Designing a minibinder against a FAS1 domain-containing protein

The surface this binder covers, on a FAS1 domain-containing protein from leotiomyceta, is a patch of helices and loops where aromatic and aliphatic side chains lie among charged ones. The binder is a helical minibinder of 78 residues that meets it mainly through helices 1 and 3. All structures and binding effects described here are computed predictions, not experimental measurements.

Target sequence: MPPSDPSPVDLPSAGSGEVMLSDVMGRDRSINLFAGFVRDIESASQRLDDSAKNTTVLAPLNSAIEKLPRKPWEDPKDYGSLGPNAYEGEDGQDRAQRNLQRFVEAHMVPENPWPAGKKVKAIGDDQDIWWENKGGIKVIQPGNIEVVSVASTVANGQVWILKNARNYA

Starting binder: SEEAARRAYLESLFTLFFLLGMFGLVSEEEIREQYEKYVKYLNEEDKAELKRIYEFAVGLNRRAQRRLARRLGLRRRQ

Computed backbone of the complex, before any changes:
């Protein structure tokens, strides 16, 4: 192969040897539900693959998602206005996907590194969130959500595993 | 305990159906066959929960299949 560095169609050359958030989201089985939700939301997947955009991913444990009173694609308003079949059919699945996008984006902070105490907004969310150190443990506010671990640090950000999800009852 | 075992079983079923739907490589009929296989053994509360999980997994599968078809179509440029 002739060495033409970099080739004209070499659009992801900055990321071709680098590990991105998209590469590591599926690595930890404890968050594979959230990782799959991200996979279902194209804009979220694209961001986590983009070397130019830093993200702190707040990935809830599978157990945190499983314990939610409603699944992340469900909204009580939809059941109230459309009845129990709110998510059936193509229109229903589009509705579920829009709800899921909001859930996924509520767990994506468009900043990394994210300093303690700094108020930021998750993607598509108007509510300020911040974290603080409580006895050596990172805690997300509001909601007092414990960060179980920082599972991965890669070129375009970090994956933080959360004990609980944001936006739940 | 029996309650803890029941919850662990439901969690494993949730993960199973999520994985069946995620990659788009199994048919919707195959997902339905698995659903019918497992739903028989659940109490009514858990049946309702598995039904909601199943419906989402079908939607997930259809979207994954569309993404796969688009990627193959783009590569097969006329």

At the start, binder Phe14 and Phe18 in helix 1 together cover target Leu33, Phe37 and Trp73. Helix 3 lays Phe56 against target Trp73 and forms salt bridges to target Asp40, Lys71 and Glu74. Each variant is made from the best design so far, called the template, and compared with it.

Changing Glu55 to Ile, in helix 3, sends computed binding sharply up. The glutamate sits close to target Glu88, whereas isoleucine rests against that residue without bringing a negative charge, so relief of repulsion is the likely reason. Binder Arg67 also gains contact with target Arg39. This variant becomes the template.

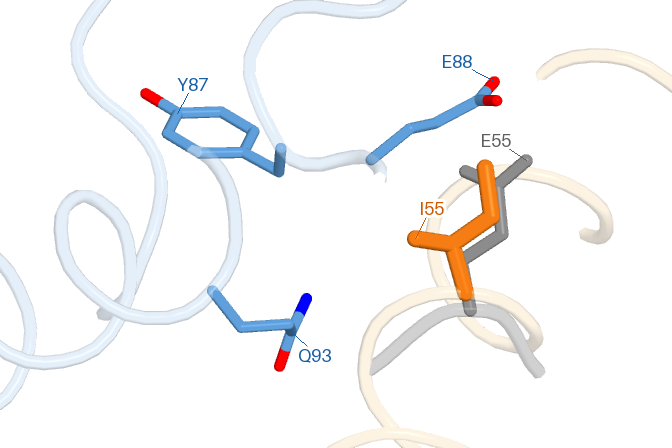
Binder Glu55 to Ile, with the old side chain gray, the new one orange, and target Tyr87, Glu88 and Gln93 blue. Each close-up shows one of several predicted models, with close polar atoms joined by dashes; some don't hold up in repeat predictions, and the text doesn't count them.

Met22 to Val in helix 1, together with Phe56 to Ser in helix 3, is predicted to diminish binding greatly. In the template, Met22 lies over target Gly36 and Phe56 against target Trp73 and Ala96. The variant cannot be placed reliably on the target. Losing hydrophobic bulk is a plausible cause, though neither change can be blamed alone.

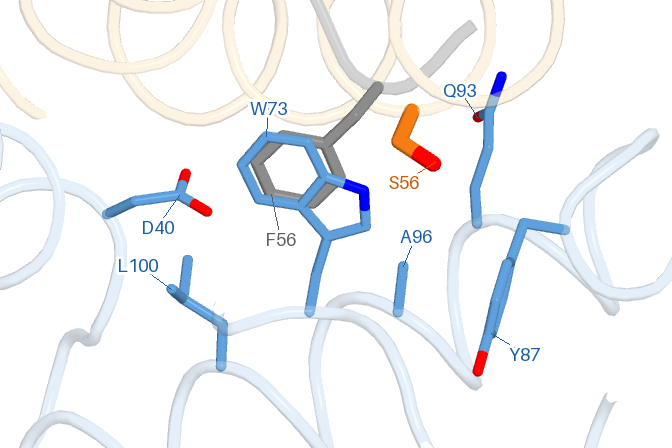
Binder Phe56 to Ser, with target residues including Trp73, Ala96 and Leu100.

With Glu11 to Asp in helix 1 and Phe23 to Asp in the following loop, computed binding goes up. The shorter Asp11 still touches target Glu66 without the close approach of like charges, while Asp23 turns a packing contact with target Arg39 into a salt bridge. Binder Arg70 also pairs with target Glu42. Better charge matching may explain the gain, and both changes are carried forward with their separate effects unknown.

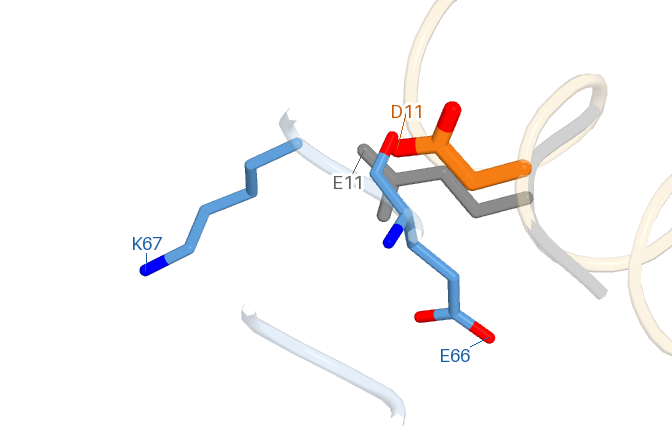
Binder Glu11 to Asp, beside target Glu66 and Lys67.

Met22 to Trp brings computed binding down. The indole keeps methionine's contact with target Gly36 and reaches target Arg39, while the salt bridges from binder Asp23 and Arg70 disappear. Such a large ring system may fit awkwardly against the target helix, so the template keeps methionine.

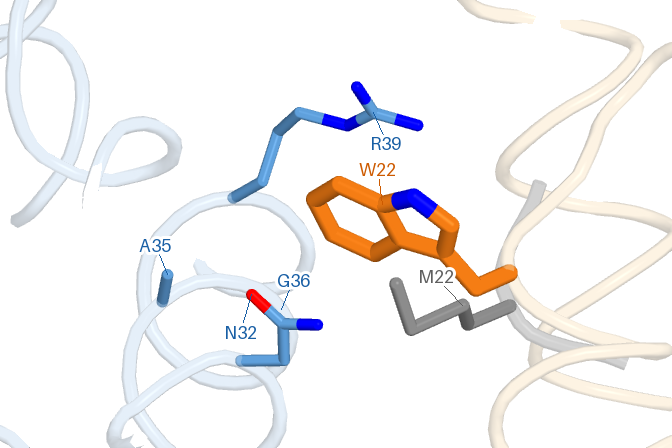
Binder Met22 to Trp, near target Asn32, Ala35, Gly36 and Arg39.

In helix 3, Gly59 to Asp is predicted to diminish binding. Glycine only grazes target Gln93, whereas aspartate presses against it, and several salt bridges are lost, including that from binder Arg52 to target Glu74. Adding bulk and charge here may disturb how the helix sits.

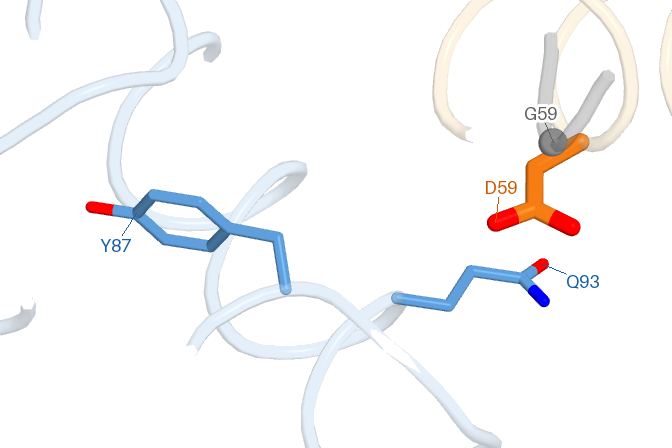
Binder Gly59 to Asp, with target Tyr87 and Gln93.

Met22 to Tyr leaves computed binding about level, and the template stands. The side chain's contact moves from target Gly36 to Arg39, which loses its salt bridge to binder Asp23. Either the new packing compensates or that bridge contributes little.

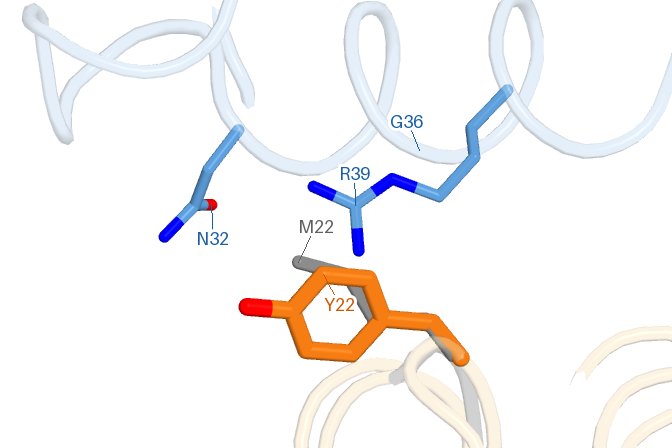
Binder Met22 to Tyr, near target Asn32, Gly36 and Arg39.

When Arg63 in helix 3 changes to Leu, computed binding goes far down. Arginine forms a salt bridge with target Asp40, hydrogen bonds to target Gln93 and lies along target Gln97. Leucine can make neither polar interaction and only brushes target Gln97 and Leu100. The binder also shifts, losing some helix 1 contacts, which suggests that Arg63 helps position the whole interface.

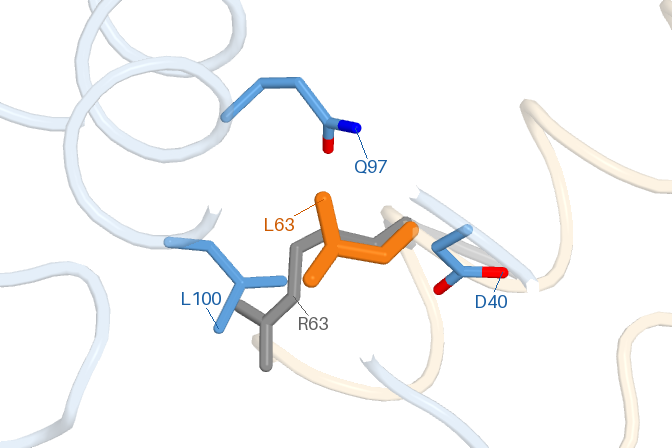
Binder Arg63 to Leu, with the old binder laid onto the new pose beside target Asp40, Gln97 and Leu100.

Arg52 to Val, also in helix 3, is predicted to diminish binding severely. Arginine pairs with target Glu74 and leans on target Tyr79, while the short, branched valine hardly reaches either. The nearby bridge from binder Glu49 to target Lys71 goes too. This position appears to need reach, positive charge or both.

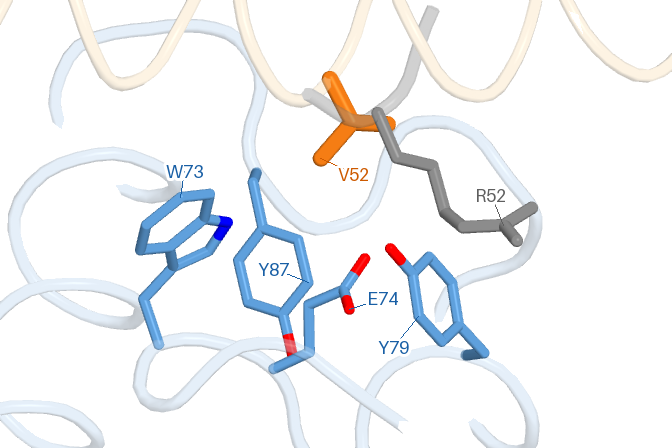
Binder Arg52 to Val, with target Trp73, Glu74, Tyr79 and Tyr87.

Arg63 to Lys drives computed binding steeply down. Lysine keeps the salt bridge to target Asp40, but hydrogen bonds to target Gln97 instead of Gln93, and the bridges from binder Asp23 and Arg70 are lost. Charge alone seems insufficient. Arginine's broad, flat guanidinium group can probably link partners in a way that lysine's amine cannot.

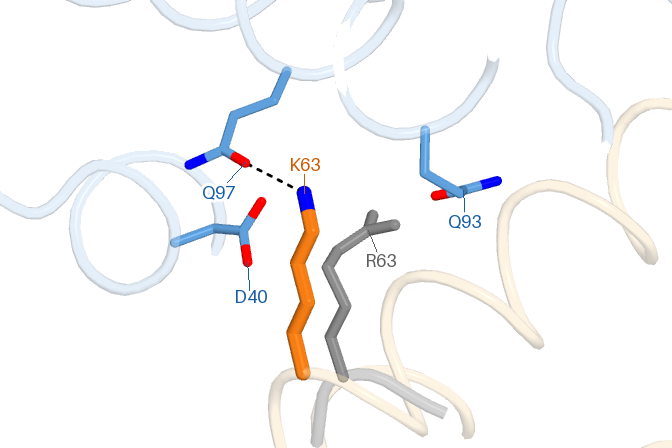
Binder Arg63 to Lys, with target Asp40, Gln93 and Gln97.

Combining Asp11 to Lys with Arg63 to Trp produces a large drop in computed binding. Lys11 gives up the contact with target Glu66 and finds no stable partner. Trp63 trades arginine's polar interactions for packing against target Phe37, Asp40, Trp73 and Leu100, with the binder in a different pose. Given the other variants at position 63, losing arginine could be enough to explain this, although Lys11 may contribute.

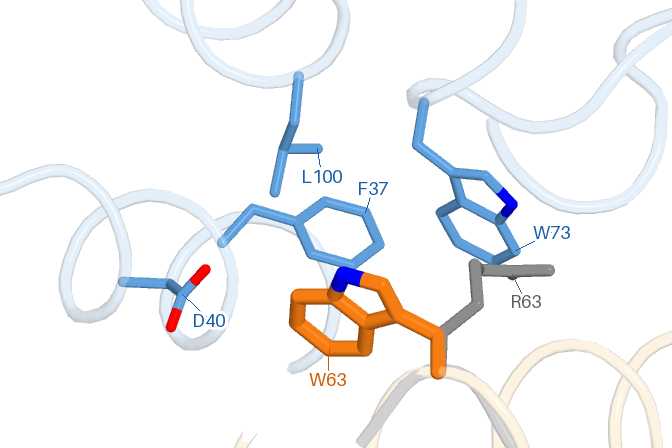
Binder Arg63 to Trp, with the old binder laid onto the new pose near target Phe37, Asp40, Trp73 and Leu100.

Phe14 to Trp, in helix 1, is predicted to diminish binding. Both rings touch target Leu33, Ile65, Lys71 and Trp73, but tryptophan picks up target Phe37 and leaves Glu66. A new salt bridge from binder Lys51 to target Glu88 does not rescue the variant. The site probably suits the smaller ring's shape better.

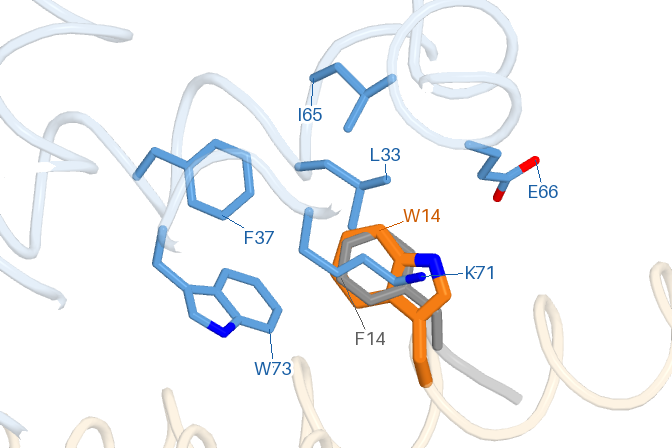
Binder Phe14 to Trp, among target Leu33, Phe37, Ile65, Glu66, Lys71 and Trp73.

For Asp11 to Glu paired with Ile55 to Leu, computed binding goes down. The side chains keep their respective target partners, Glu66 and Glu88. Target Gln93 gains a backbone hydrogen bond with Leu55 but loses its bond to binder Arg63. These contacts do not clearly explain the decline or show which change causes it.

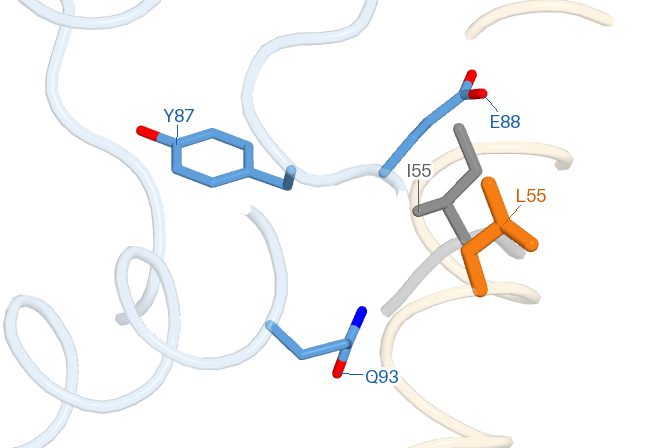
Binder Ile55 to Leu, beside target Tyr87, Glu88 and Gln93.

Leu19 to Arg in helix 1, along with Arg52 to Lys, makes little difference to computed binding, and neither is kept. Leu19 only skims target Asn32, and Arg19 holds no lasting contact. Lys52 stays against target Tyr79 without the bridge to target Glu74. Set beside the valine variant, this hints that a long, positive side chain matters more than that particular bridge, though the second change or a new pairing of binder Lys51 with target Glu88 could mask a cost.

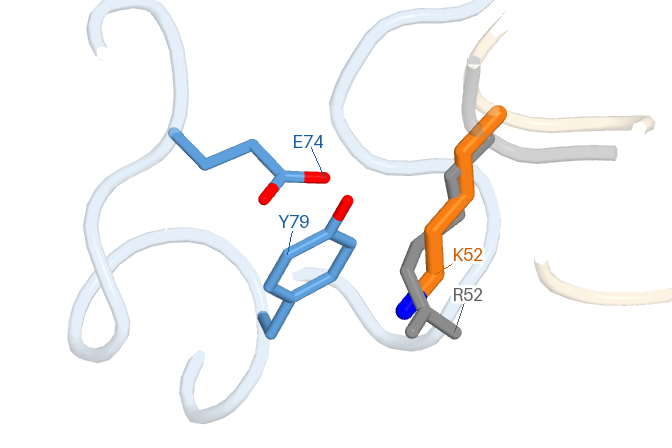
Binder Arg52 to Lys, with target Glu74 and Tyr79.

A variant carrying Asp11 to Tyr and Ile55 to Glu is predicted to diminish binding. Tyrosine adds target Ile65 to the existing Glu66 contact, while binder Phe14 loses its hold on Ile65. Glu55 again puts negative charge beside target Glu88. That repulsion fits the earlier result at position 55, but the tyrosine may share responsibility.

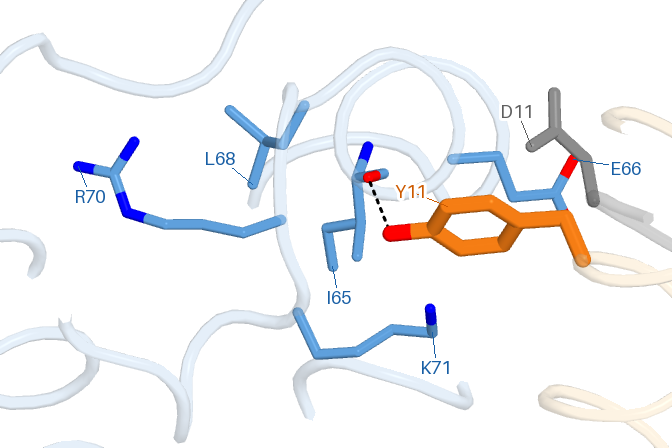
Binder Asp11 to Tyr, with target residues including Ile65, Glu66 and Lys71.

Phe18 to Met, in helix 1, is predicted to boost binding. Methionine keeps target Leu33 and Phe37 as partners and exchanges target Gly36 for Trp73. Binder Thr15, Leu19 and Met22 all gain contact with target Leu33, so the flexible side chain may let the helix settle more snugly. The gain comes despite losing the salt bridges from binder Asp23 and Arg70, and this variant becomes the template.

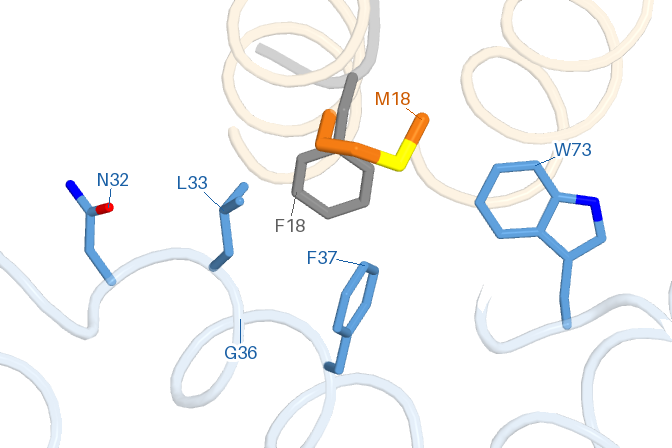
Binder Phe18 to Met, among target Asn32, Leu33, Gly36, Phe37 and Trp73.

On this template, Met22 to Phe leaves computed binding essentially unchanged. The ring covers target Leu33, Gly36 and Phe37 just as methionine does, although binder Leu19 loses contact with Leu33. Either hydrophobic side chain seems to serve, and methionine stays.

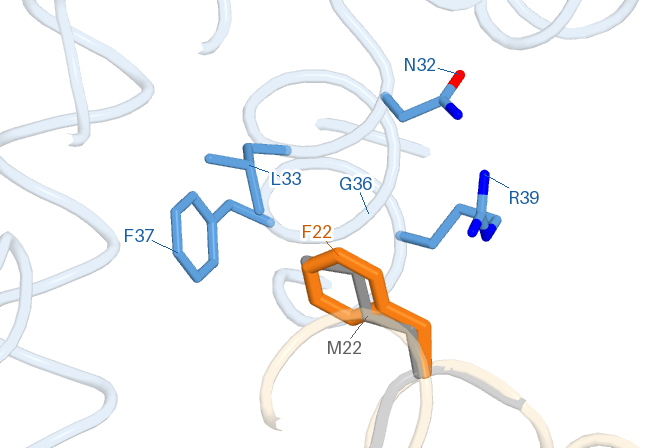
Binder Met22 to Phe, with target residues including Leu33, Gly36 and Phe37.

With Ile55 to Asn, computed binding holds about steady. Packing against target Glu88 gives way to a backbone hydrogen bond with target Gln93, which loses its bond to binder Arg63. Since a neutral polar residue does about as well as isoleucine, avoiding negative charge probably matters more here than hydrophobicity. The template keeps Ile55.

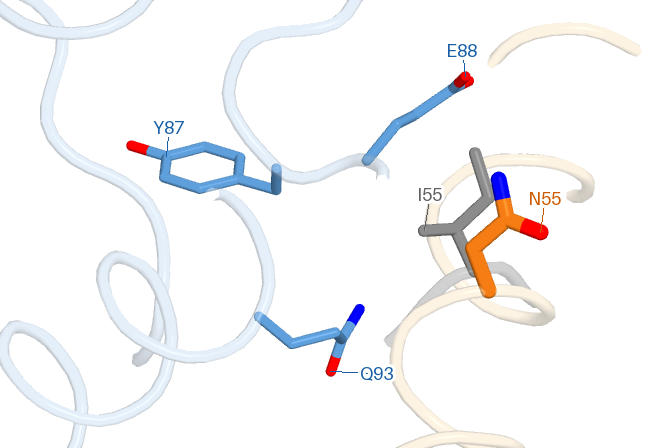
Binder Ile55 to Asn, beside target Tyr87, Glu88 and Gln93.

The best design overall combines Glu11 to Asp, Phe18 to Met, Phe23 to Asp and Glu55 to Ile. Its computed binding is far above that of the start, and its interface is predicted with confidence.

Final binder: SEEAARRAYLDSLFTLFMLLGMDGLVSEEEIREQYEKYVKYLNEEDKAELKRIYIFAVGLNRRAQRRLARRLGLRRRQ

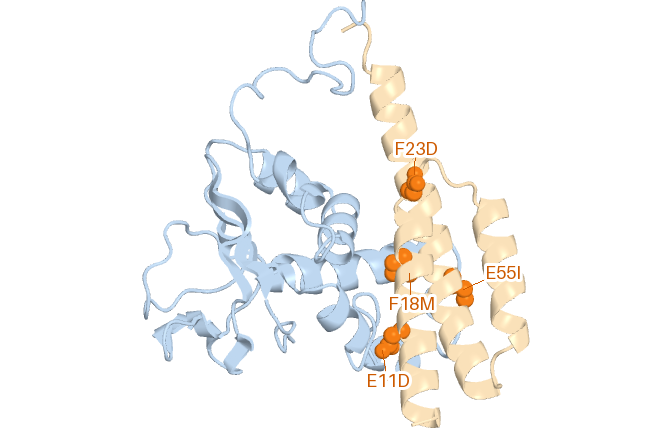
The whole final complex, with the target pale blue, the binder pale orange and side chains that differ from the start as orange spheres.

For this target, the predictions favor a binder whose helix 1 fits closely over the hydrophobic patch around target Leu33, Phe37 and Trp73, with phenylalanine at position 14, methionine at 18, and methionine or phenylalanine at 22. Aspartates at binder positions 11 and 23 are favored as a pair, although the salt bridge from Asp23 appears dispensable.

On helix 3, they favor arginine specifically at 63, facing target Asp40, a long positive side chain at 52, reaching target Tyr79, and an uncharged residue such as isoleucine or asparagine at 55, near target Glu88. Binder Phe56 against target Trp73 looks worth keeping, though it is only tested alongside another change. The binder substitutions to avoid are tryptophan at 14 or 22, acidic residues at 55 or 59, a short side chain at 52, and replacement of Arg63, even by lysine.